# Side-chain replacements in a minibinder against PapB

The site on PapB, the major pilus subunit operon regulatory protein of Salmonella enterica, poses a problem of mixed chemistry. Its helices present aliphatic, aromatic and methionine side chains alongside positively charged arginines, so a binder has to cover a greasy surface while accommodating charges that are costly to take out of water.

Target sequence: MLHESKENFPEEPQGFYQQGELIPGSVDIRHFRLLMTISSVNNEKMYKALEEVLVYGKSRKEACENNAVTQSYFSVKYRNTQMVSHAVYRIMQFMLTDK

Starting design, a three-helix minibinder of 94 residues: SEREEELEEAQEELELLQMLLYYFKNYPKLRRRSLRRIDENAEQHIAELEENGEKVSKRKKRRVRRNIRRLFESLARNMERRIAELEEMIAELQ

Co-folded model of the target and the binder:
């Protein structure tokens, strides 16, 4: 059924976030994996650092220290991930309305 | 069992990626709208840098937009690669 669920993300009290925005600590692990695959994040250290922030809510500094990645490089990959998430969200919205 | 769960998860991911790839490749209006949205996000990023007092050169603006476009253009290839991986996994799990 194409109308089984529109809730790919947890329901959130966030009228102020852009659609498709990733909120640290709130990203589902399966959703995170999809984004990493689509973004082609292959570096294991960066992958784990992004996961710690987005899925588990660790601070940016802690995740970078834990995984030996620089915060500047992390910032680039984090921003790229957010942009990919927005693009995927738009594709999904189009699919749900394409009749 | 764990094997059955792995198979089901792989099949669900495969189905989602095949659907995303189909729409990405076969609907040019969607591609054009997505590119415009990514460009708007790049402009928002540039505007935030300027709002925080950073001067963003014309060259840097072009680089930001080019990098976002290149990322977007790689999405289909990345999905195709993962689909192939999933098909191999499913074949081995069955």
């Amino acid at each position: 059924m194409l109308h089984e669920s529109k809730e790919n993300f947890p329901e959130e009290p966030q009228g102020f976030y852009q659609q498709g925005e990733l909120i640290p600590g709130s990203v589902d692990i399966r959703h995170f994996r999809l984004l990493m695959t689509i973004s082609s994040v292959n570096n294991e250290k960066m992958y784990k650092a992004l996961e710690e922030v987005l899925v588990y809510g660790k601070s940016r500094k802690e995740a970078c220290e834990n995984n030996a990645v620089t915060q500047s490089y992390f910032s680039v990959k984090y921003r790229n991930t957010q942009m990919v998430s927005h693009a995927v969200y738009r594709i999904m919205q189009f699919m749900l309305t394409d009749k | 069992s764990e094997r059955e769960e792995e198979l089901e998860e792989a099949q669900e991911e495969l189905e989602l990626l095949q659907m995303l790839l189909y729409y990405f490749k076969n609907y040019p209006k969607l591609r054009r709208r997505s590119l415009r949205r990514i460009d708007e996000n790049a402009e928002q990023h540039i505007a935030e840098l300027e709002e925080n007092g950073e001067k963003v050169s014309k060259r840097k603006k072009r680089r930001v937009r080019r990098n976002i476009r290149r990322l977007f253009e790689s999405l289909a290839r990345n999905m195709e690669r993962r689909i192939a991986e999933l098909e191999e996994m499913i074949a081995e799990l069955q």

All structures and binding outcomes described here come from computation, and none has been measured. Each candidate makes one replacement in the baseline, the best design up to that point, and is compared with it.

## R82K

R82K, in the binder's third helix, is predicted to bind worse. Arg82 rests against target Thr37, while the lysine candidate cannot be placed reliably on the target. Since lysine keeps the positive charge, arginine's reach or its flat guanidinium group may be what matters. Arg82 stays.

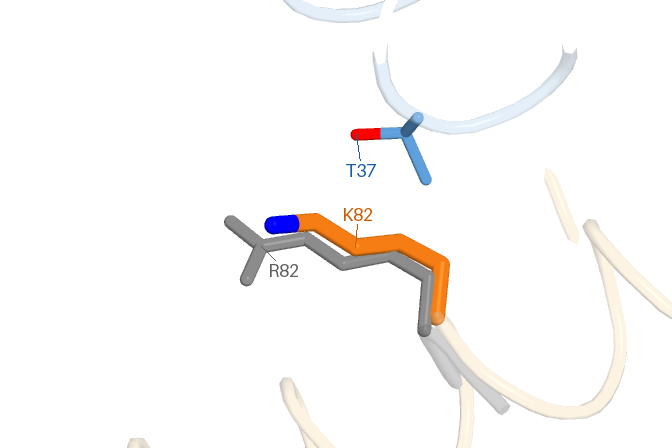
R82K beside target Thr37, with the candidate laid onto the earlier design's pose, the old side chain in gray, the new one in orange and the target in blue. Throughout, dashed lines are the polar contacts of just the one model drawn; the description keeps to bonds found in a majority of the models.

## E9Q

With E9Q in the first helix, the design ranks lower. Binder Glu9 lies against target Arg30 and forms a salt bridge with it. Glutamine has nearly the same shape but no charge, and its complex is modelled without confidence. That suggests the charge pair is useful, and Glu9 is kept.

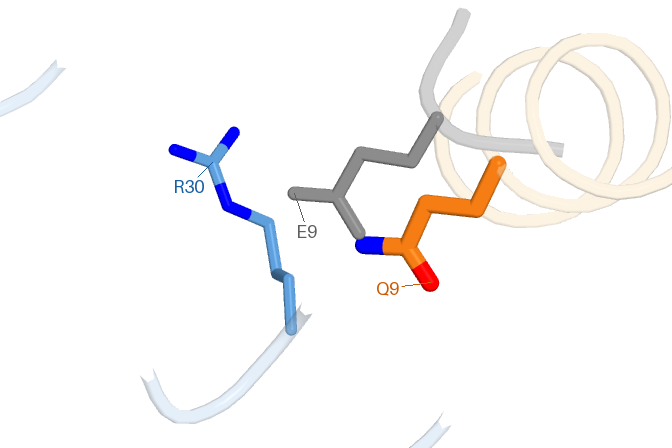
E9Q shown with target Arg30.

## F24W

Predicted affinity is far higher with F24W, which becomes the baseline. Both rings at this first-helix position contact target Ile91. Elsewhere, binder Leu16 now meets target Leu34, and binder Asn41 meets target Met83. The larger indole plausibly fills the space beside Ile91 more completely and helps seat the neighbouring parts of the binder.

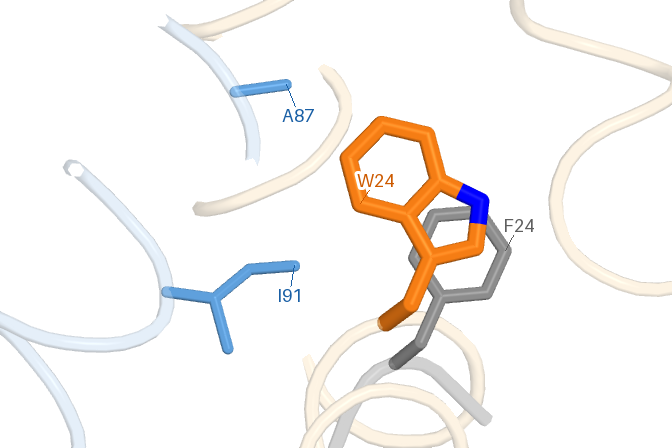
F24W with target Ala87 and Ile91.

## R82D

R82D ranks far lower than the new baseline and is dropped. Where arginine touches target Thr37, aspartate offers a much shorter side chain of opposite charge, and no dependable binding arrangement emerges. Taken with the lysine result, this points to a preference for arginine's length and shape, though charge may also contribute.

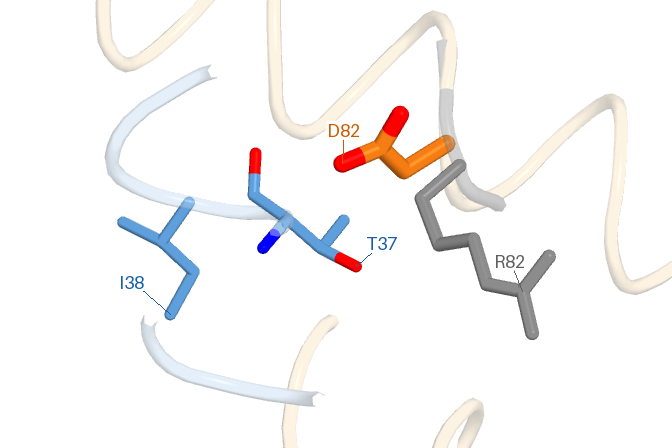
R82D near target Thr37 and Ile38, with the candidate superimposed on the earlier design's pose.

## Y23E

The Y23E candidate is predicted to bind far worse. In the baseline, Tyr23 of the first helix covers target Ile91, Phe94 and Met95. With glutamate, the binder's position becomes uncertain. A likely reason is that a carboxylate, which favors water, cannot stand in for a ring on this nonpolar patch.

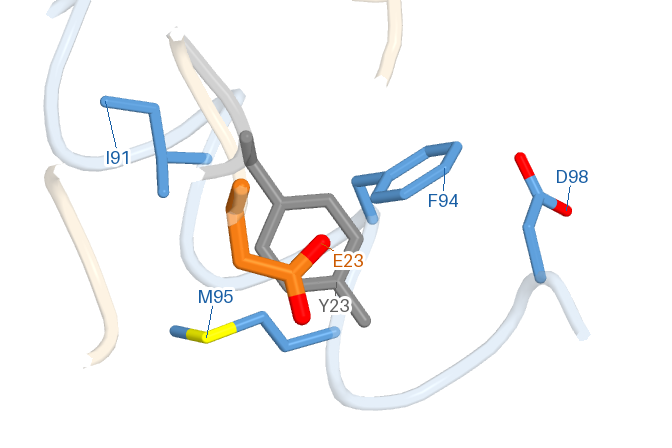
Y23E among target Ile91, Phe94, Met95 and Asp98.

## Y23L

Y23L also ranks far lower. Leucine is nonpolar, like target Ile91, Phe94 and Met95, yet it too leaves the complex poorly defined. Hydrophobicity alone seems insufficient here, and the reach and flat face of tyrosine may be needed to span the patch. The baseline keeps Tyr23.

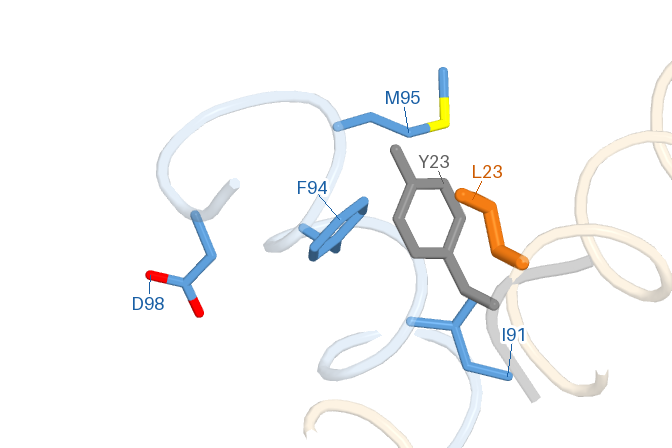
Y23L with target Ile91, Phe94, Met95 and Asp98.

## L71P

Predicted affinity is lower with L71P in the third helix. Binder Leu71 sits against target Asn80 and Val84, whereas proline only grazes target Ser39 and Asn80. Other contacts shift: binder Asn41 gains a hydrogen bond to target Arg79, but binder Leu17 and Ile68 lose target Ile38 and Met83, respectively. Proline lacks a backbone amide hydrogen and may distort the helix as well as thin the packing. Leu71 remains.

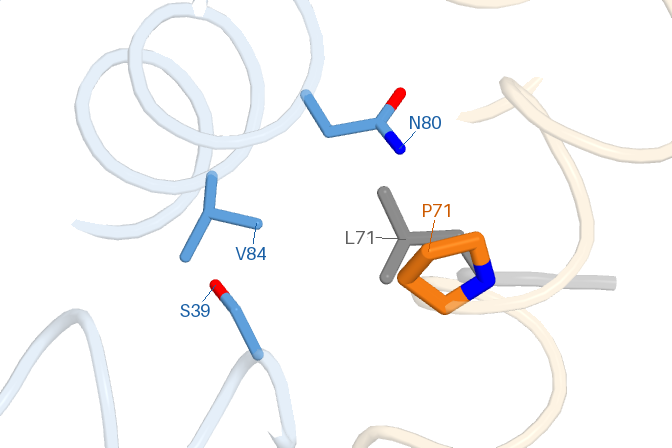
L71P beside target Ser39, Asn80 and Val84.

## H45Y

H45Y, in the second helix, is predicted to bind far worse and is set aside. Binder His45 contacts target Arg79, and tyrosine keeps that contact while extending to target Ser75 and Val76. Binder Ile38 also comes against target Met83. These added contacts do not explain the decline, but they show that a wider footprint need not improve the prediction.

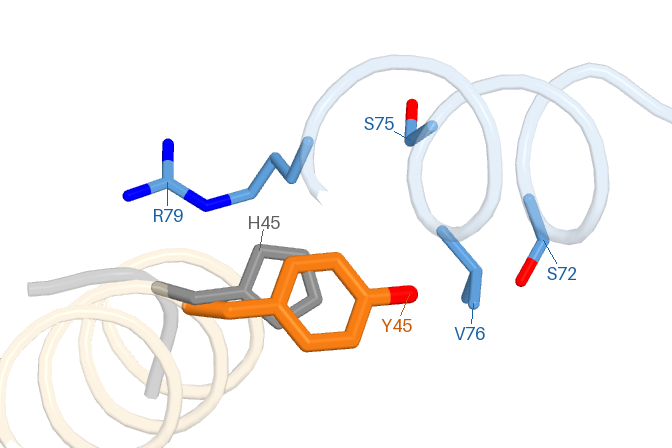
H45Y with target Ser72, Ser75, Val76 and Arg79.

## N78L

The design ranks far lower with N78L. From the third helix, binder Asn78 lies against target Ile38 and hydrogen-bonds to its backbone. Leucine is similar in size but its side chain cannot make that bond, and the candidate has no trustworthy placement. The amide probably helps fix the helix in register, and Asn78 is retained.

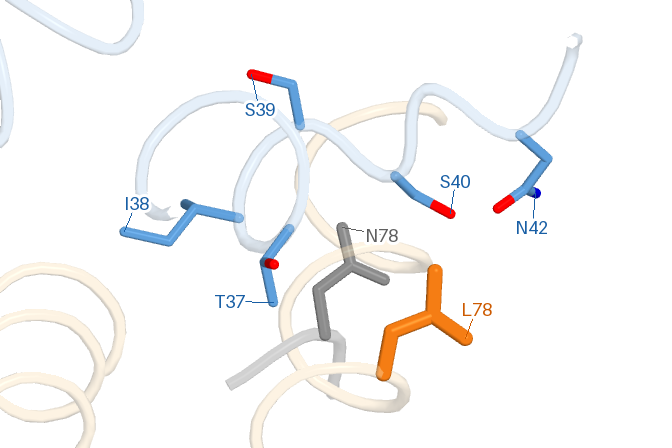
N78L overlaid on the earlier design's pose, with target Thr37, Ile38, Ser39, Ser40 and Asn42.

## Y27N

Y27N gives a far lower predicted affinity. Binder Tyr27, in the loop after the first helix, leans on target Phe94, which asparagine scarcely reaches. Binder Tyr23 also loses Phe94, although binder Leu75 gains target Val84. The small polar side chain appears to leave the target's aromatic ring poorly covered, so Tyr27 stays.

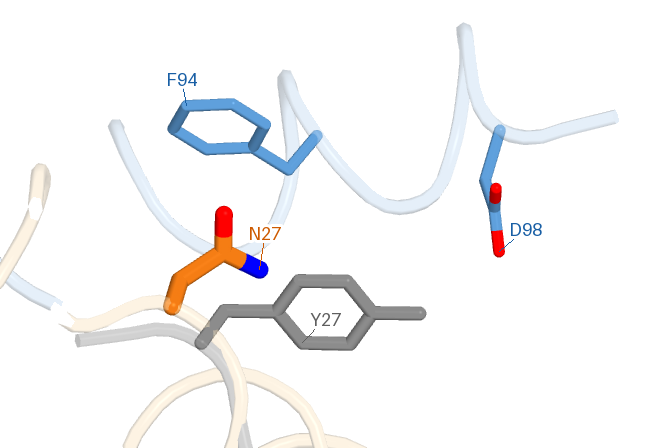
Y27N near target Phe94 and Asp98.

## E48Q

E48Q ranks lower and is not carried forward. Glu48 of the binder's second helix forms a salt bridge with target Arg79, while glutamine makes no lasting contact with the target. As at binder position 9, the negative charge seems to be the useful feature.

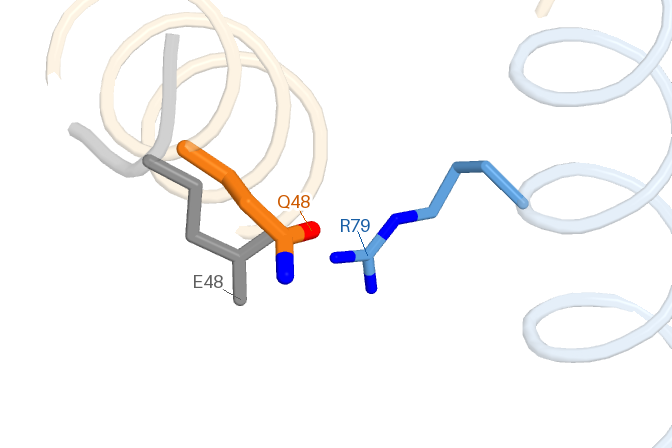
E48Q shown with target Arg79.

## L17W

With L17W in the first helix, the binder is predicted to bind far worse. Tryptophan keeps leucine's contacts with target Leu34 and Ile38 and adds target Thr37. New interactions appear elsewhere, including hydrogen bonds to target Arg79 and Ser40, but binder Leu30 loses target Phe94. The bulky ring may shift the binder away from its preferred fit, though the contacts do not settle this. Leu17 is kept.

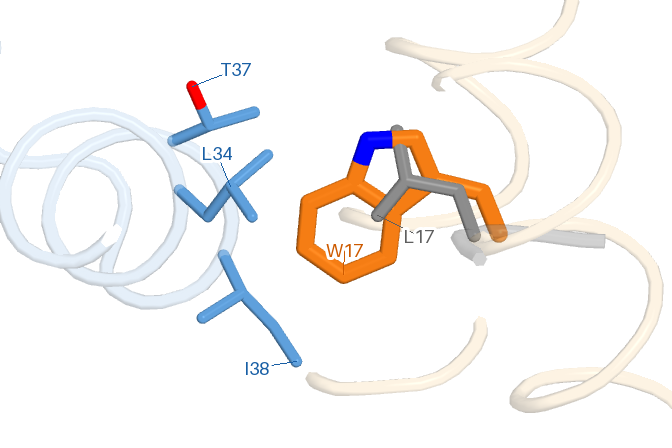
L17W against target Leu34, Thr37 and Ile38.

## F72S

Predicted affinity is far lower for F72S. Binder Phe72, in the third helix, touches target Met83, and the serine candidate yields no reliable model of the complex. Losing the ring removes a nonpolar partner for methionine and might also loosen the binder's own helical bundle. The baseline is unchanged.

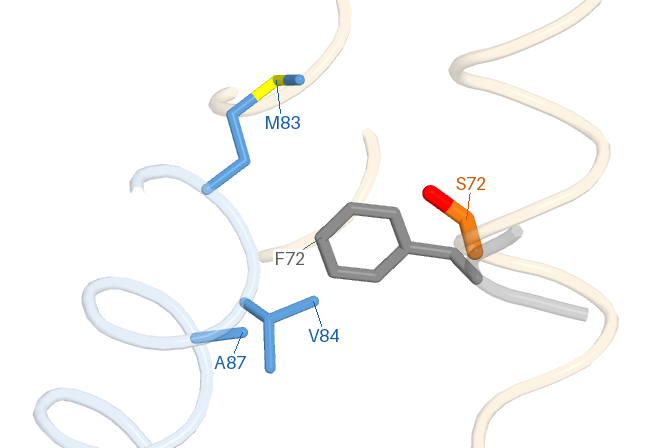
F72S with target Met83, Val84 and Ala87.

## W24L

W24L ranks far lower. Binder Trp24 contacts target Ile91, but leucine finds no consistent partner. Binder Leu16, Leu17 and Tyr23 also lose target Leu34, Ile38 and Ile91, respectively, despite gains along the third helix. The large ring thus seems to support the seating of much of the first helix.

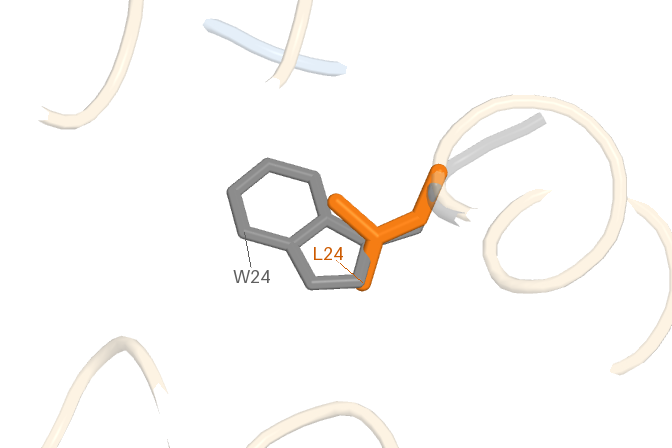
W24L with the old binder laid onto the new pose and no target residue close enough to draw.

## W24Y

The W24Y candidate is predicted to bind far worse. Tyrosine still touches target Ile91, and the binder gains contacts elsewhere with target Arg79, Val84 and Ser40, so the contacts alone do not account for the result. Like phenylalanine, tyrosine may simply offer too little ring surface.

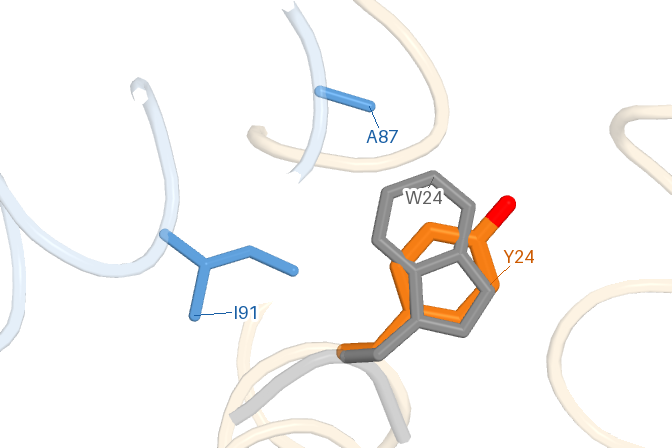
W24Y beside target Ala87 and Ile91.

## W24I

W24I likewise has a far lower predicted affinity. The indole that meets target Ile91 gives way to a short, branched side chain, and the binding mode becomes uncertain. Phenylalanine, leucine, tyrosine and isoleucine all trail tryptophan, consistent with a need for its broad fused rings. Trp24 stays.

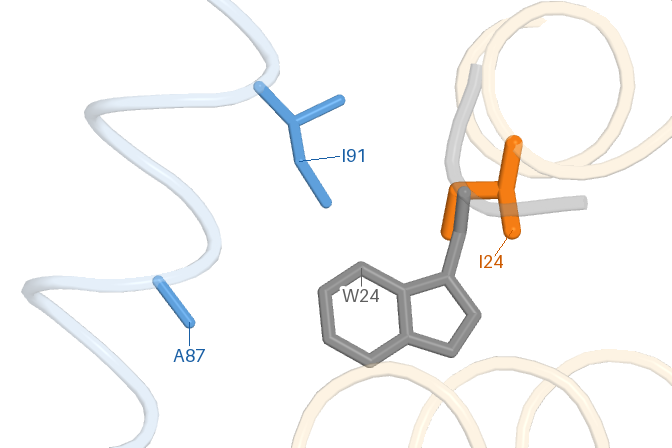
W24I with target Ala87 and Ile91.

## Y23W

Y23W ranks far lower and is discarded. Tryptophan retains tyrosine's contacts with target Ile91 and Met95 but misses Phe94. Together with the glutamate and leucine results, this suggests that binder position 23 depends on tyrosine's particular fit, even though the adjacent position favors a larger ring.

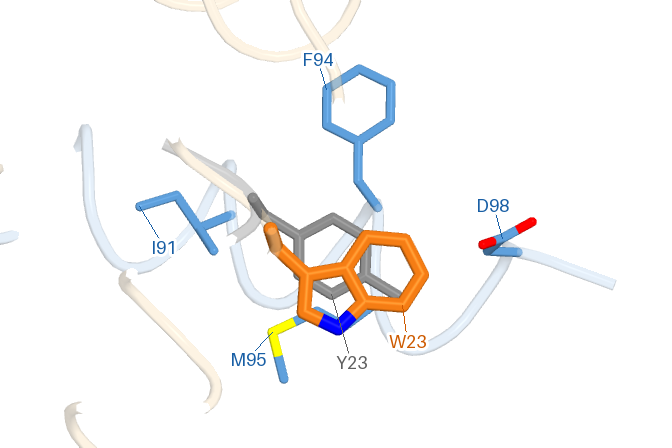
Y23W among target Ile91, Phe94, Met95 and Asp98.

## R33E

R33E, in the second helix, is predicted to bind better and joins F24W in the baseline. Binder Arg33 lies against target Arg90, bringing positive charges together. Glutamate preserves the contact and forms a salt bridge, so the gain probably comes from turning repulsion into attraction.

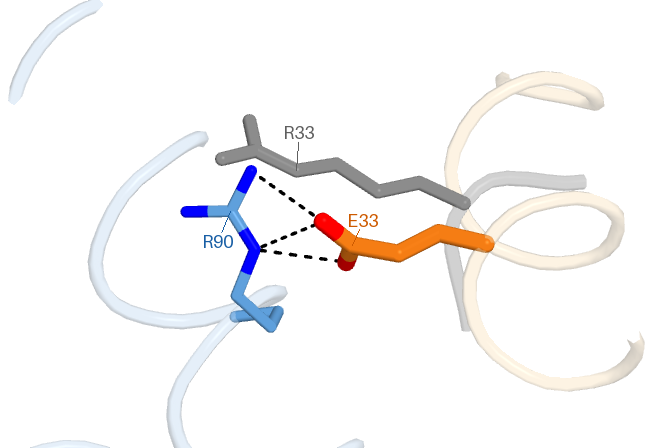
R33E shown with target Arg90.

## I38F

The design ranks higher with I38F, also in the second helix, and the replacement is kept. Binder Ile38 and its successor Phe38 both contact target Met83, but with the ring present, binder Ile68 and Phe72 no longer do. Aromatic rings pair well with methionine, and Phe38 may take over the job of covering it.

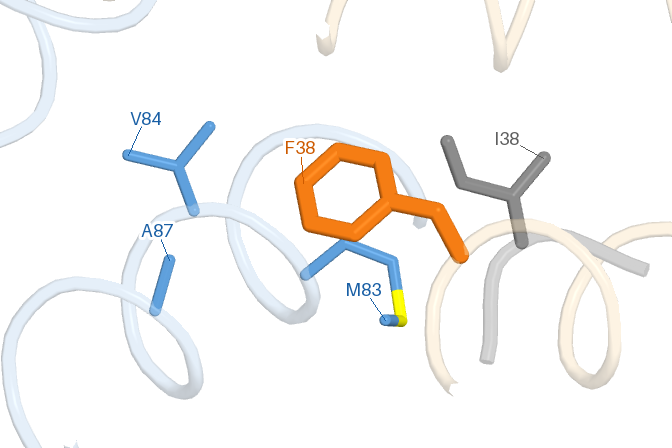
Binder replacement I38F with target Met83, Val84 and Ala87.

## F24W/R33E/I38F

The best design overall carries F24W/R33E/I38F. It ranks far higher than the start, and its interface is modelled with confidence.

Final sequence: SEREEELEEAQEELELLQMLLYYWKNYPKLRRESLRRFDENAEQHIAELEENGEKVSKRKKRRVRRNIRRLFESLARNMERRIAELEEMIAELQ

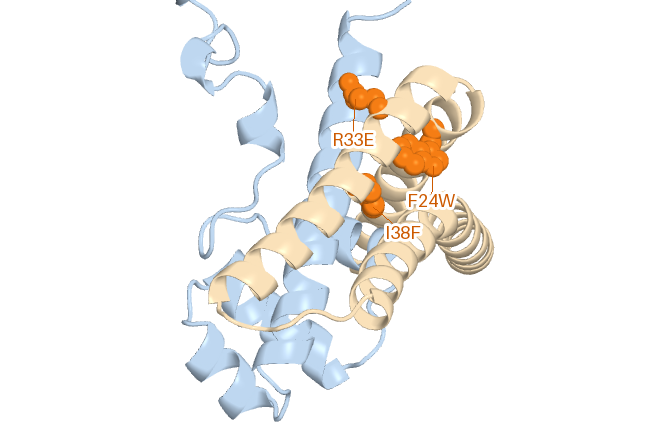
The whole final complex, with the target in pale blue, the binder in pale orange and the side chains that differ from the start as orange spheres.

## What PapB wants from a binder

The predictions favor closely fitted aromatic side chains over the target's nonpolar surface. Binder Trp24 covers target Ala87 and Ile91, binder Tyr23 and Tyr27 share the patch around target Phe94 and Met95, and binder Phe38 meets target Met83. Leucine is preferred to the alternatives tried at binder position 17, facing target Leu34 and Ile38, and at position 71, facing target Asn80 and Val84.

Around that surface, the predictions favor glutamates at binder positions 9, 33 and 48, paired with target Arg30, Arg90 and Arg79, respectively. They also favor keeping binder Asn78 for its hydrogen bond to the backbone of target Ile38, binder Arg82 against target Thr37, and binder His45 beside target Arg79.

The choices to avoid, judging by predicted binding, are a smaller side chain at binder position 24, exchanging the tyrosines at 23 and 27, extra bulk at 17 or 45, proline at 71 and serine at 72. Neutralizing a salt bridge or facing target Arg90 with another arginine is also disfavored. Matching shape and charge appears to matter more at this site than adding contacts.